# Binder design against a putative amidase domain

The target is a putative amidase domain-containing protein from Bacillota, and the binder is an 84-residue minibinder.

Target sequence: MLKETGYRRKDALLYAKQWALSRNPRYLDFENMGGDCTNFASQCIYAGSGVMNYTPTTGWYYNSGWDRTPSWTGVEYLYKFLVGNRSVGPYAVETEEAGAQPGDIVQLGNADGFYHSPVIVYVSPGHIFVAAHTYDAYMRPLDSYIYEKARFLHIQGVRSW

Starting binder: RRRFRFFRRFNRLFRRMEYYAKEIARNGGGRGRRRAVRRFVRLFRKLVKRGADDEEIAYVQNMLYKYLDPDTSQRIFRRLRKLL

The site consists mostly of target loops, including L28, F30, M33, P56 to T58 and S64 to T69, alongside helical residues such as P70, Y77 and K80.

Every structure and outcome here is a computed prediction, unverified by measurement. Each candidate is made from the best design so far and compared with it, and its replacements are carried forward only where stated.

## 1. Position 71

Which bin suits D to N at position 71: stronger binder, weaker binder or no change?

No change is predicted. This binder loop residue only grazes the target's T57, with or without its charge.

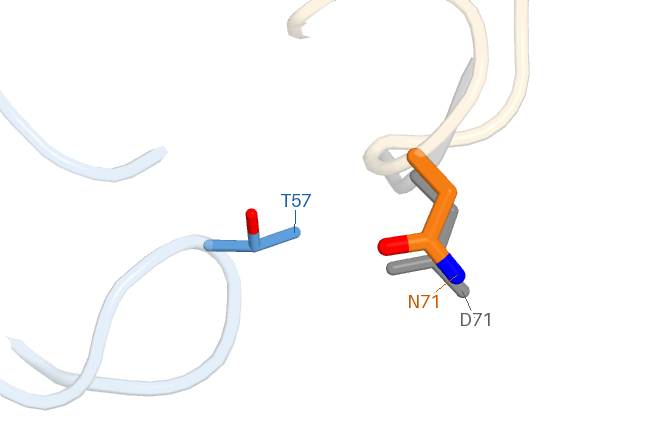
D to N at position 71 near T57, with the old side chain gray, the new one orange and target residues blue. Only one of the repeated predictions is pictured each time, with dashes for its possible hydrogen bonds; a bond that most other predictions lack is treated as absent in the text.

## 2. Position 59

Would you expect Y to A at position 59 to help this binder engage the target?

No, it is predicted to hinder engagement. Y59, in the binder's third helix, makes only glancing contact with the target's M33, yet alanine leaves no reliable binding pose. So small a contact hardly explains the loss; the ring may also support the binder's fold.

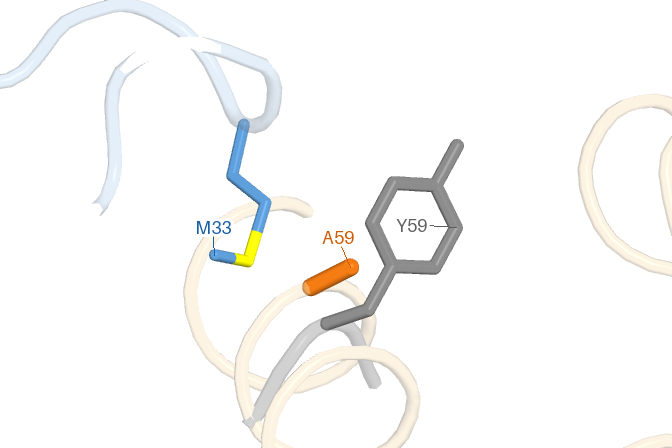
Y to A at position 59, near the target's M33.

## 3. Position 65

Does Y to I at position 65 weaken the interaction between binder and target?

No, the predicted interaction tightens greatly. In the third helix, tyrosine hydrogen-bonds to the backbone of the target's R68 and rests on its P70. Isoleucine gives up that bond but lies against both P70 and Y77, suggesting that a compact, branched hydrocarbon suits these rings better.

The binder also shifts, and its D54 trades a hydrogen bond to the target's W66 for bonds to S64 and the G65 backbone. This becomes the best design so far.

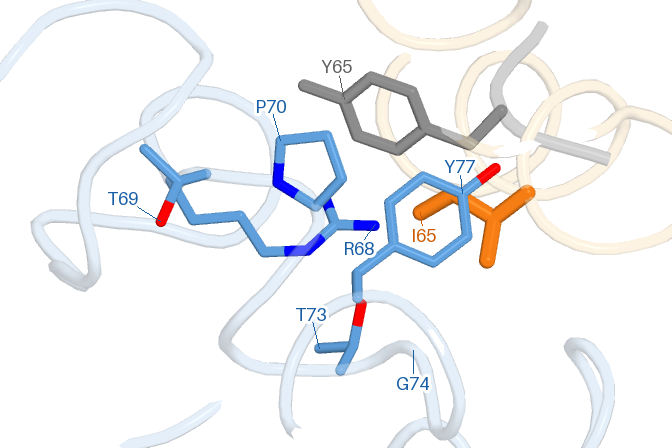
Y to I at position 65, with target residues including R68, P70 and Y77.

## 4. Position 3

Would R to S at position 3 tighten or loosen the grip on the target?

Neither, the prediction suggests. Arginine in the binder's opening loop just brushes the target's N32, and serine makes no lasting contact, so there is probably little to lose.

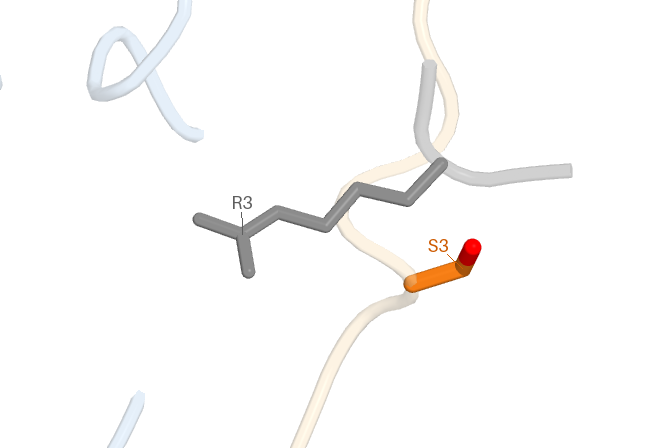
R to S at position 3, with no target residue close enough to draw.

## 5. Position 4

Does F to T at position 4 make a stronger binder, make a weaker one or change nothing?

No change is expected. Phenylalanine skims the target's N32, whereas threonine hydrogen-bonds to it. A bond from this loop may merely replace one with water.

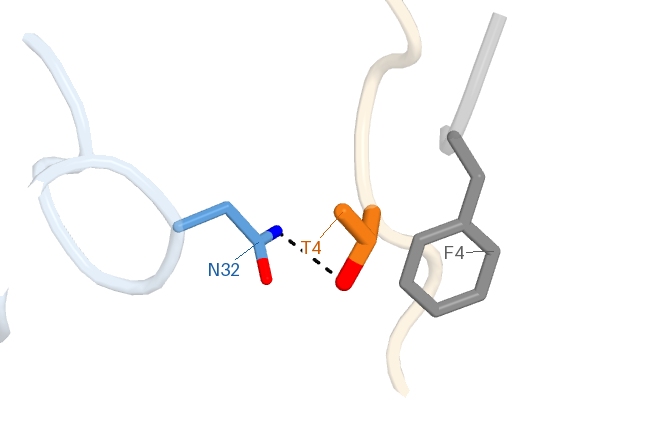
F to T at position 4, beside the target's N32.

## 6. Position 7

Should F to Y at position 7 help the binder engage?

No, predicted engagement seems unaffected. Either ring in this loop touches the target's M33 only lightly, and the added hydroxyl finds no target partner.

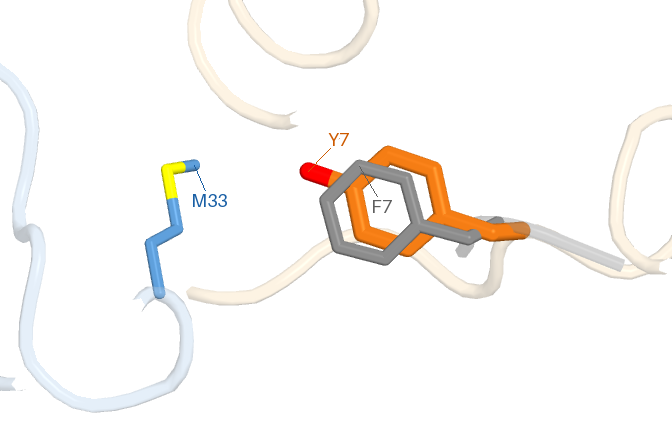
F to Y at position 7, near the target's M33.

## 7. Position 74

Does Q to Y at position 74 weaken the interaction?

No, the modelled interaction tightens. Glutamine in the binder's fourth helix already meets the target's T57, P70 and Y77. Tyrosine keeps all three and reaches T58, so its broad ring plausibly covers this patch more fully. The candidate becomes the best design so far.

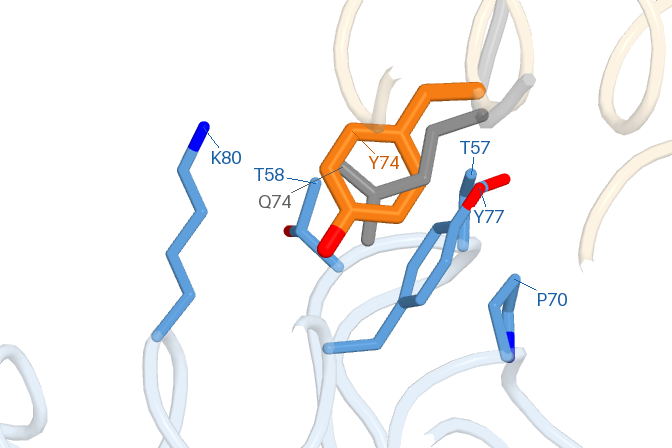
Q to Y at position 74, among the target's T57, T58, P70, Y77 and K80.

## 8. Position 62

Would N to R at position 62 tighten or loosen the grip?

Loosen it greatly, by prediction. From the third helix, asparagine sits against the target's F30 and hydrogen-bonds to R68 and the M33 backbone. With arginine, no dependable pose emerges. It is probably too long for this space, and would bring a positive charge close to the target's R68.

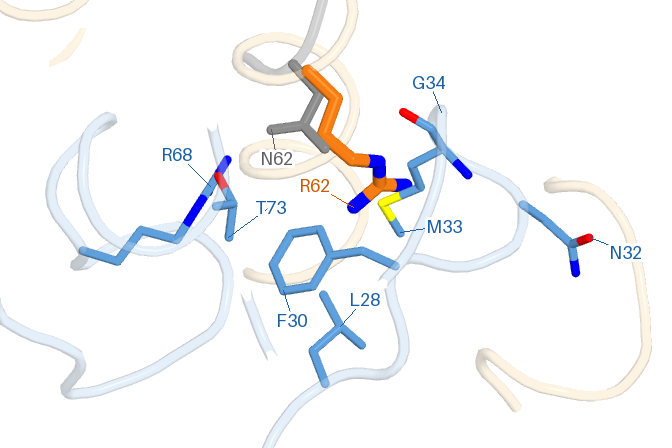
N to R at position 62, overlaid on the earlier pose near the target's F30, M33 and R68.

## 9. Positions 4, 55, 64 and 71

Sort this set as stronger, weaker or unchanged: F to Y at position 4, E to W at 55, L to A at 64 and D to E at 71.

A weaker binder is predicted. The binder's W55 adds the target's M33 to an existing L28 contact, and position 64 still only grazes the target's Y77. However, position 4 leaves the target's N32, and position 71 loses the salt bridge that aspartate by now makes with the target's K80. That loss may matter, but no replacement can be singled out.

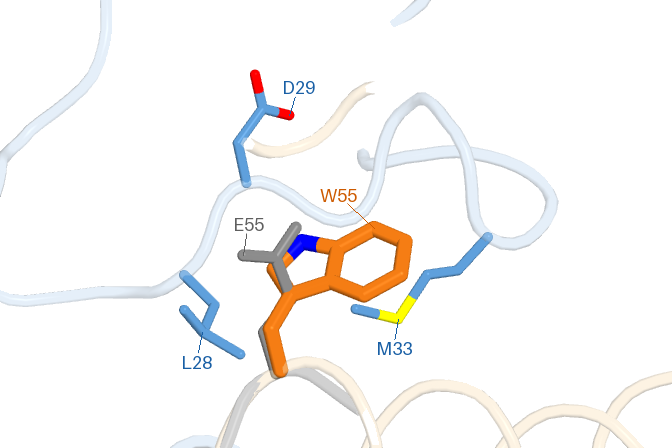
E to W at position 55, near the target's L28, D29 and M33.

## 10. Positions 6, 71, 74 and 77

Would you expect F to M at position 6, D to N at 71, Y to W at 74 and F to W at 77 to help engagement?

No, they are predicted to hinder it severely, leaving no credible pose. The binder's F6 has no stable contact to lose, but its Y74 and F77 both lie against the target's T57 and P70, where two tryptophans could be crowded. Asparagine at 71 also lacks the charge that pairs with the target's K80. These possible causes cannot be separated.

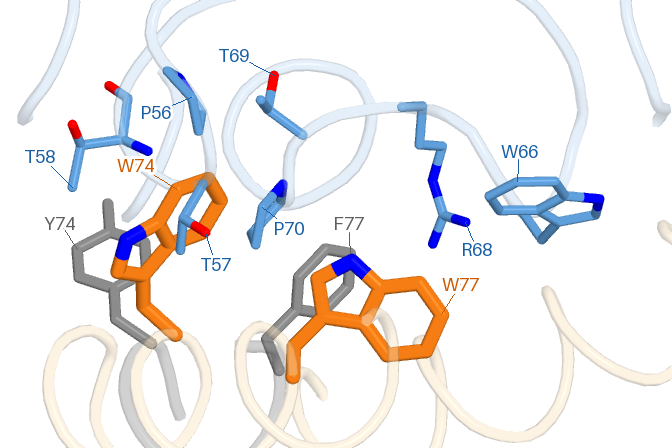
Y to W at position 74 and F to W at 77, overlaid on the earlier pose near the target's T57, T58 and P70.

## 11. Positions 52, 55, 65 and 78

Do A to I at position 52, E to K at 55, I to Y at 65 and R to Q at 78 weaken the interaction?

Yes, the predicted weakening is large. Position 52 stays clear of the target and 55 still meets its L28, but 65 loses the target's Y77 and 78 loses its T57. The binder shifts, breaking its D54 bonds to the target's S64 and G65. This resembles candidate 3 in reverse, making tyrosine at 65 a likely contributor, though the others may share the blame.

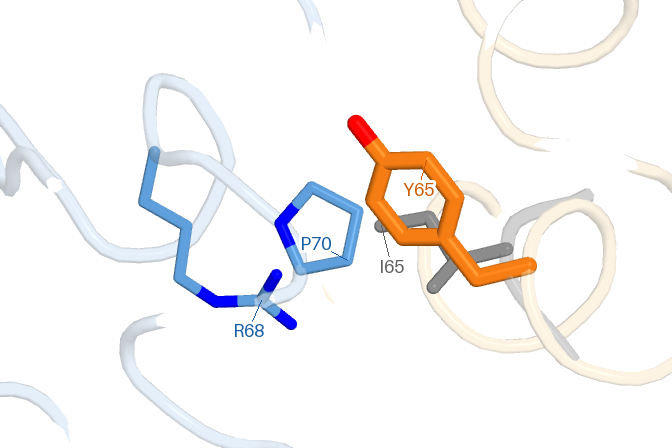
I to Y at position 65, beside the target's R68 and P70.

## 12. Positions 3, 57, 62 and 69

Would R to S at position 3, I to Y at 57, N to T at 62 and D to P at 69 tighten or loosen the grip?

Tighten it, according to the prediction. Position 57, in the third helix, stays against the target's W66, now ring against ring. Threonine at 62 gives up the target's F30 and the M33 backbone bond, but nestles against M33 and keeps the bond to R68. Nearby, the binder's Q61 gains a hydrogen bond to that arginine's backbone.

Position 3 remains out of contact, and 69 still just brushes the target's Y77, although proline may stiffen its loop. The credit belongs to the set, and all four replacements enter the best design so far.

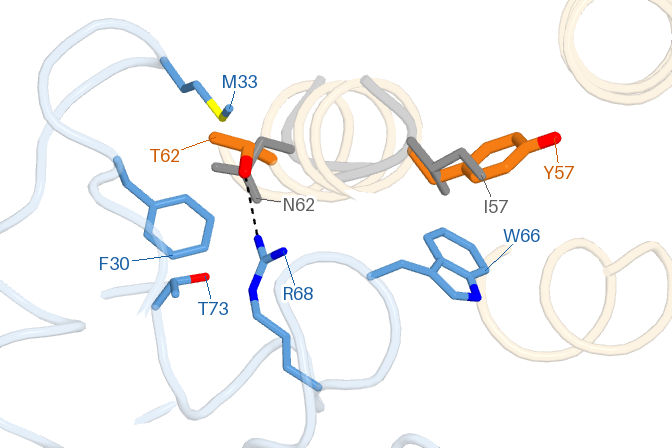
N to T at position 62 and I to Y at 57, with the target's F30, M33, W66 and R68.

## 13. Positions 61, 68, 80 and 81

Stronger, weaker or no change: where do Q to D at position 61, L to V at 68, L to F at 80 and R to Q at 81 belong?

A much weaker binder is predicted. Aspartate at 61 forms a salt bridge with the target's R68 but loses glutamine's hydrogen bonds to the W66 and R68 backbone. Glutamine at 81 bonds to the target's T57 instead of holding its Y61 and D67. Positions 68 and 80 keep their contacts. The new salt bridge apparently cannot repay the lost polar network, though no single cause is isolated.

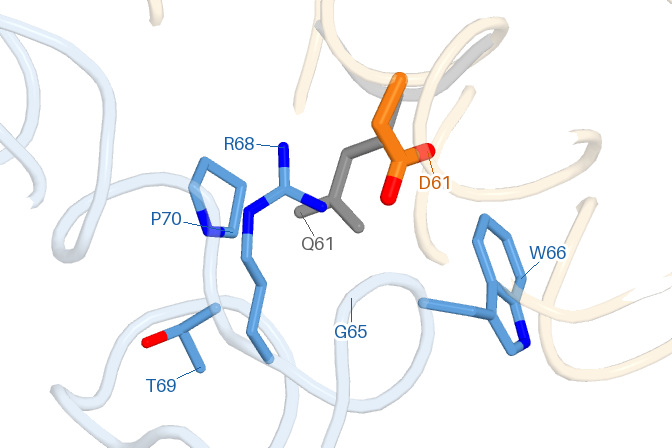
Q to D at position 61, beside the target's W66 and R68.

## 14. Position 4

Would you expect F to H at position 4 to help engagement?

No, engagement looks unaffected in the model. Neither ring stays in contact with the target, which fits the neutral result for threonine here.

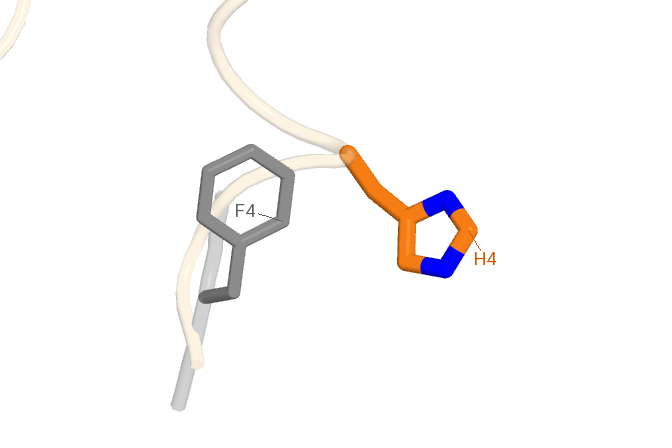
F to H at position 4, with no target residue near enough to show.

## 15. Position 58

Does A to Q at position 58 weaken the interaction?

Yes, it is predicted to weaken it sharply. Alanine in the third helix fits against the target's G65, and with glutamine no convincing pose remains. Glycine lets a helix approach closely, probably leaving no room for a longer side chain.

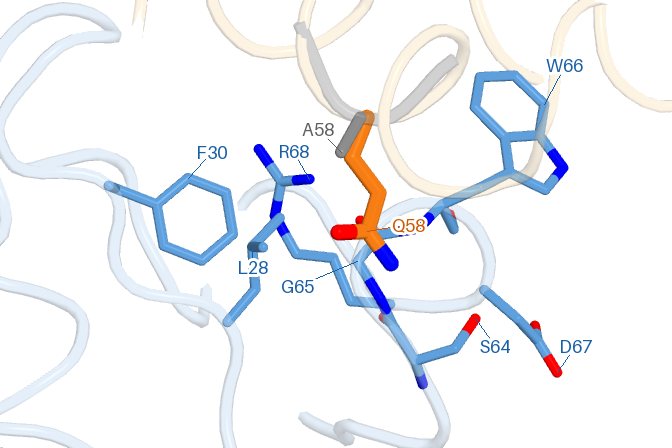
A to Q at position 58, overlaid on the earlier pose near the target's G65, W66 and R68.

## 16. Position 54

Would D to S at position 54 tighten or loosen the grip?

It is expected to loosen it. Aspartate, early in the third helix, hydrogen-bonds to the target's S64 and the backbone of G65 and W66. Serine merely grazes W66, and seems too short to replace a carboxylate that accepts several bonds at once.

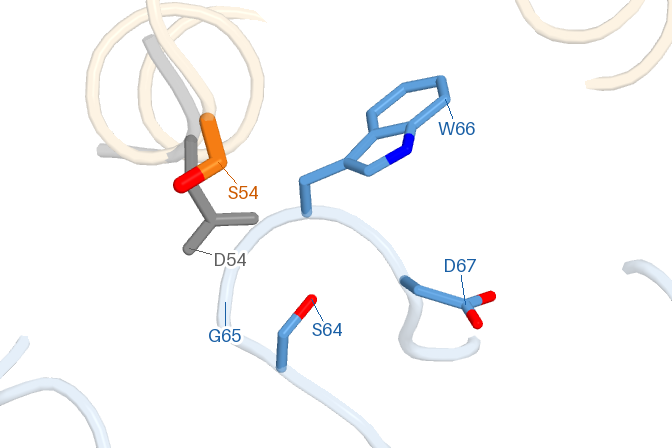
D to S at position 54, beside the target's S64 to D67 loop.

## 17. Positions 55, 62, 77 and 80

Which bin suits E to V at position 55, T to V at 62, F to W at 77 and L to F at 80: stronger, weaker or no change?

Much weaker, the prediction says. Valine at 62 touches the target's F30 and M33 but has no hydroxyl to bond with R68. Position 77 moves from the target's P70 and Y77 to its W66, while 80 leaves W66 and 55 keeps little hold on L28. The binder shifts, and its D54 loses the target's S64 and G65. Any of the four replacements could contribute.

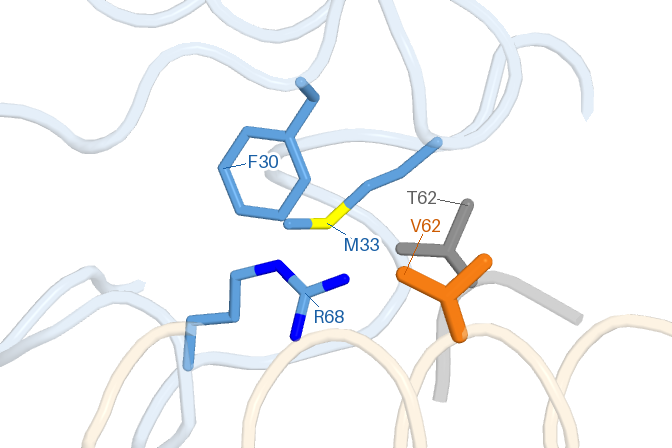
T to V at position 62, with the target's F30, M33 and R68.

## 18. Position 58

Should A to E at position 58 help the binder engage?

No, it is predicted to hinder engagement badly. Alanine's close fit against the target's G65 again gives way to no reliable pose. Since neutral glutamine fares similarly, size is a likelier cause than charge.

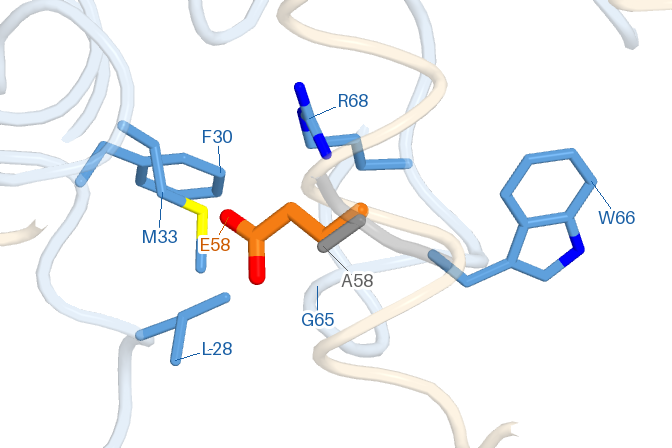
A to E at position 58, overlaid on the earlier pose near the target's G65, W66 and R68.

## What this target wants from a binder

Candidate 12 is the best design overall, predicted to bind far better than the start. It carries I65 and Y74, plus the jointly introduced S3, Y57, T62 and P69.

Final binder: RRSFRFFRRFNRLFRRMEYYAKEIARNGGGRGRRRAVRRFVRLFRKLVKRGADDEEYAYVQTMLIKYLPPDTSYRIFRRLRKLL

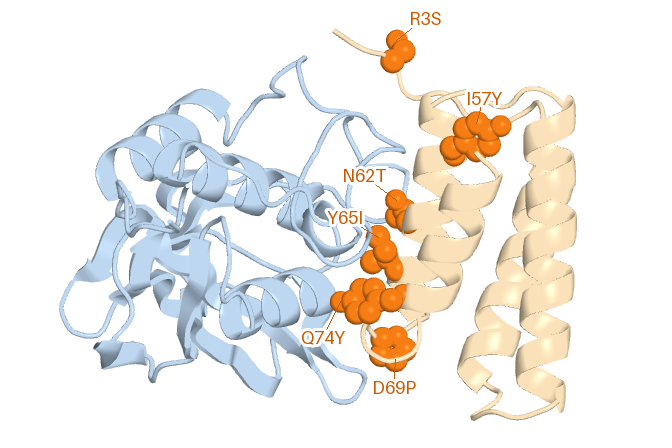
The final complex, with the target pale blue, the binder pale orange and side chains that differ from the start as orange spheres.

The predictions favor an interface carried by the binder's third and fourth helices. The clearest preferences are aspartate at 54 for the target's S64 to W66 loop, alanine at 58 against its G65, isoleucine at 65 against its P70 and Y77, and tyrosine at 74 over its T57 and T58. Tyrosine at 59 is also worth keeping, and 62 appears to need a small polar side chain that bonds to the target's R68.

With less direct support, they favor keeping the binder's Q61 for backbone hydrogen bonds, its Y57 against the target's W66, and its D71 and R81 for salt bridges to the target's K80 and D67.

Single replacements at binder positions 3, 4 and 7 make little predicted difference. The predictions argue against long side chains at 58, arginine at 62, tyrosine at 65, serine at 54 and alanine at 59.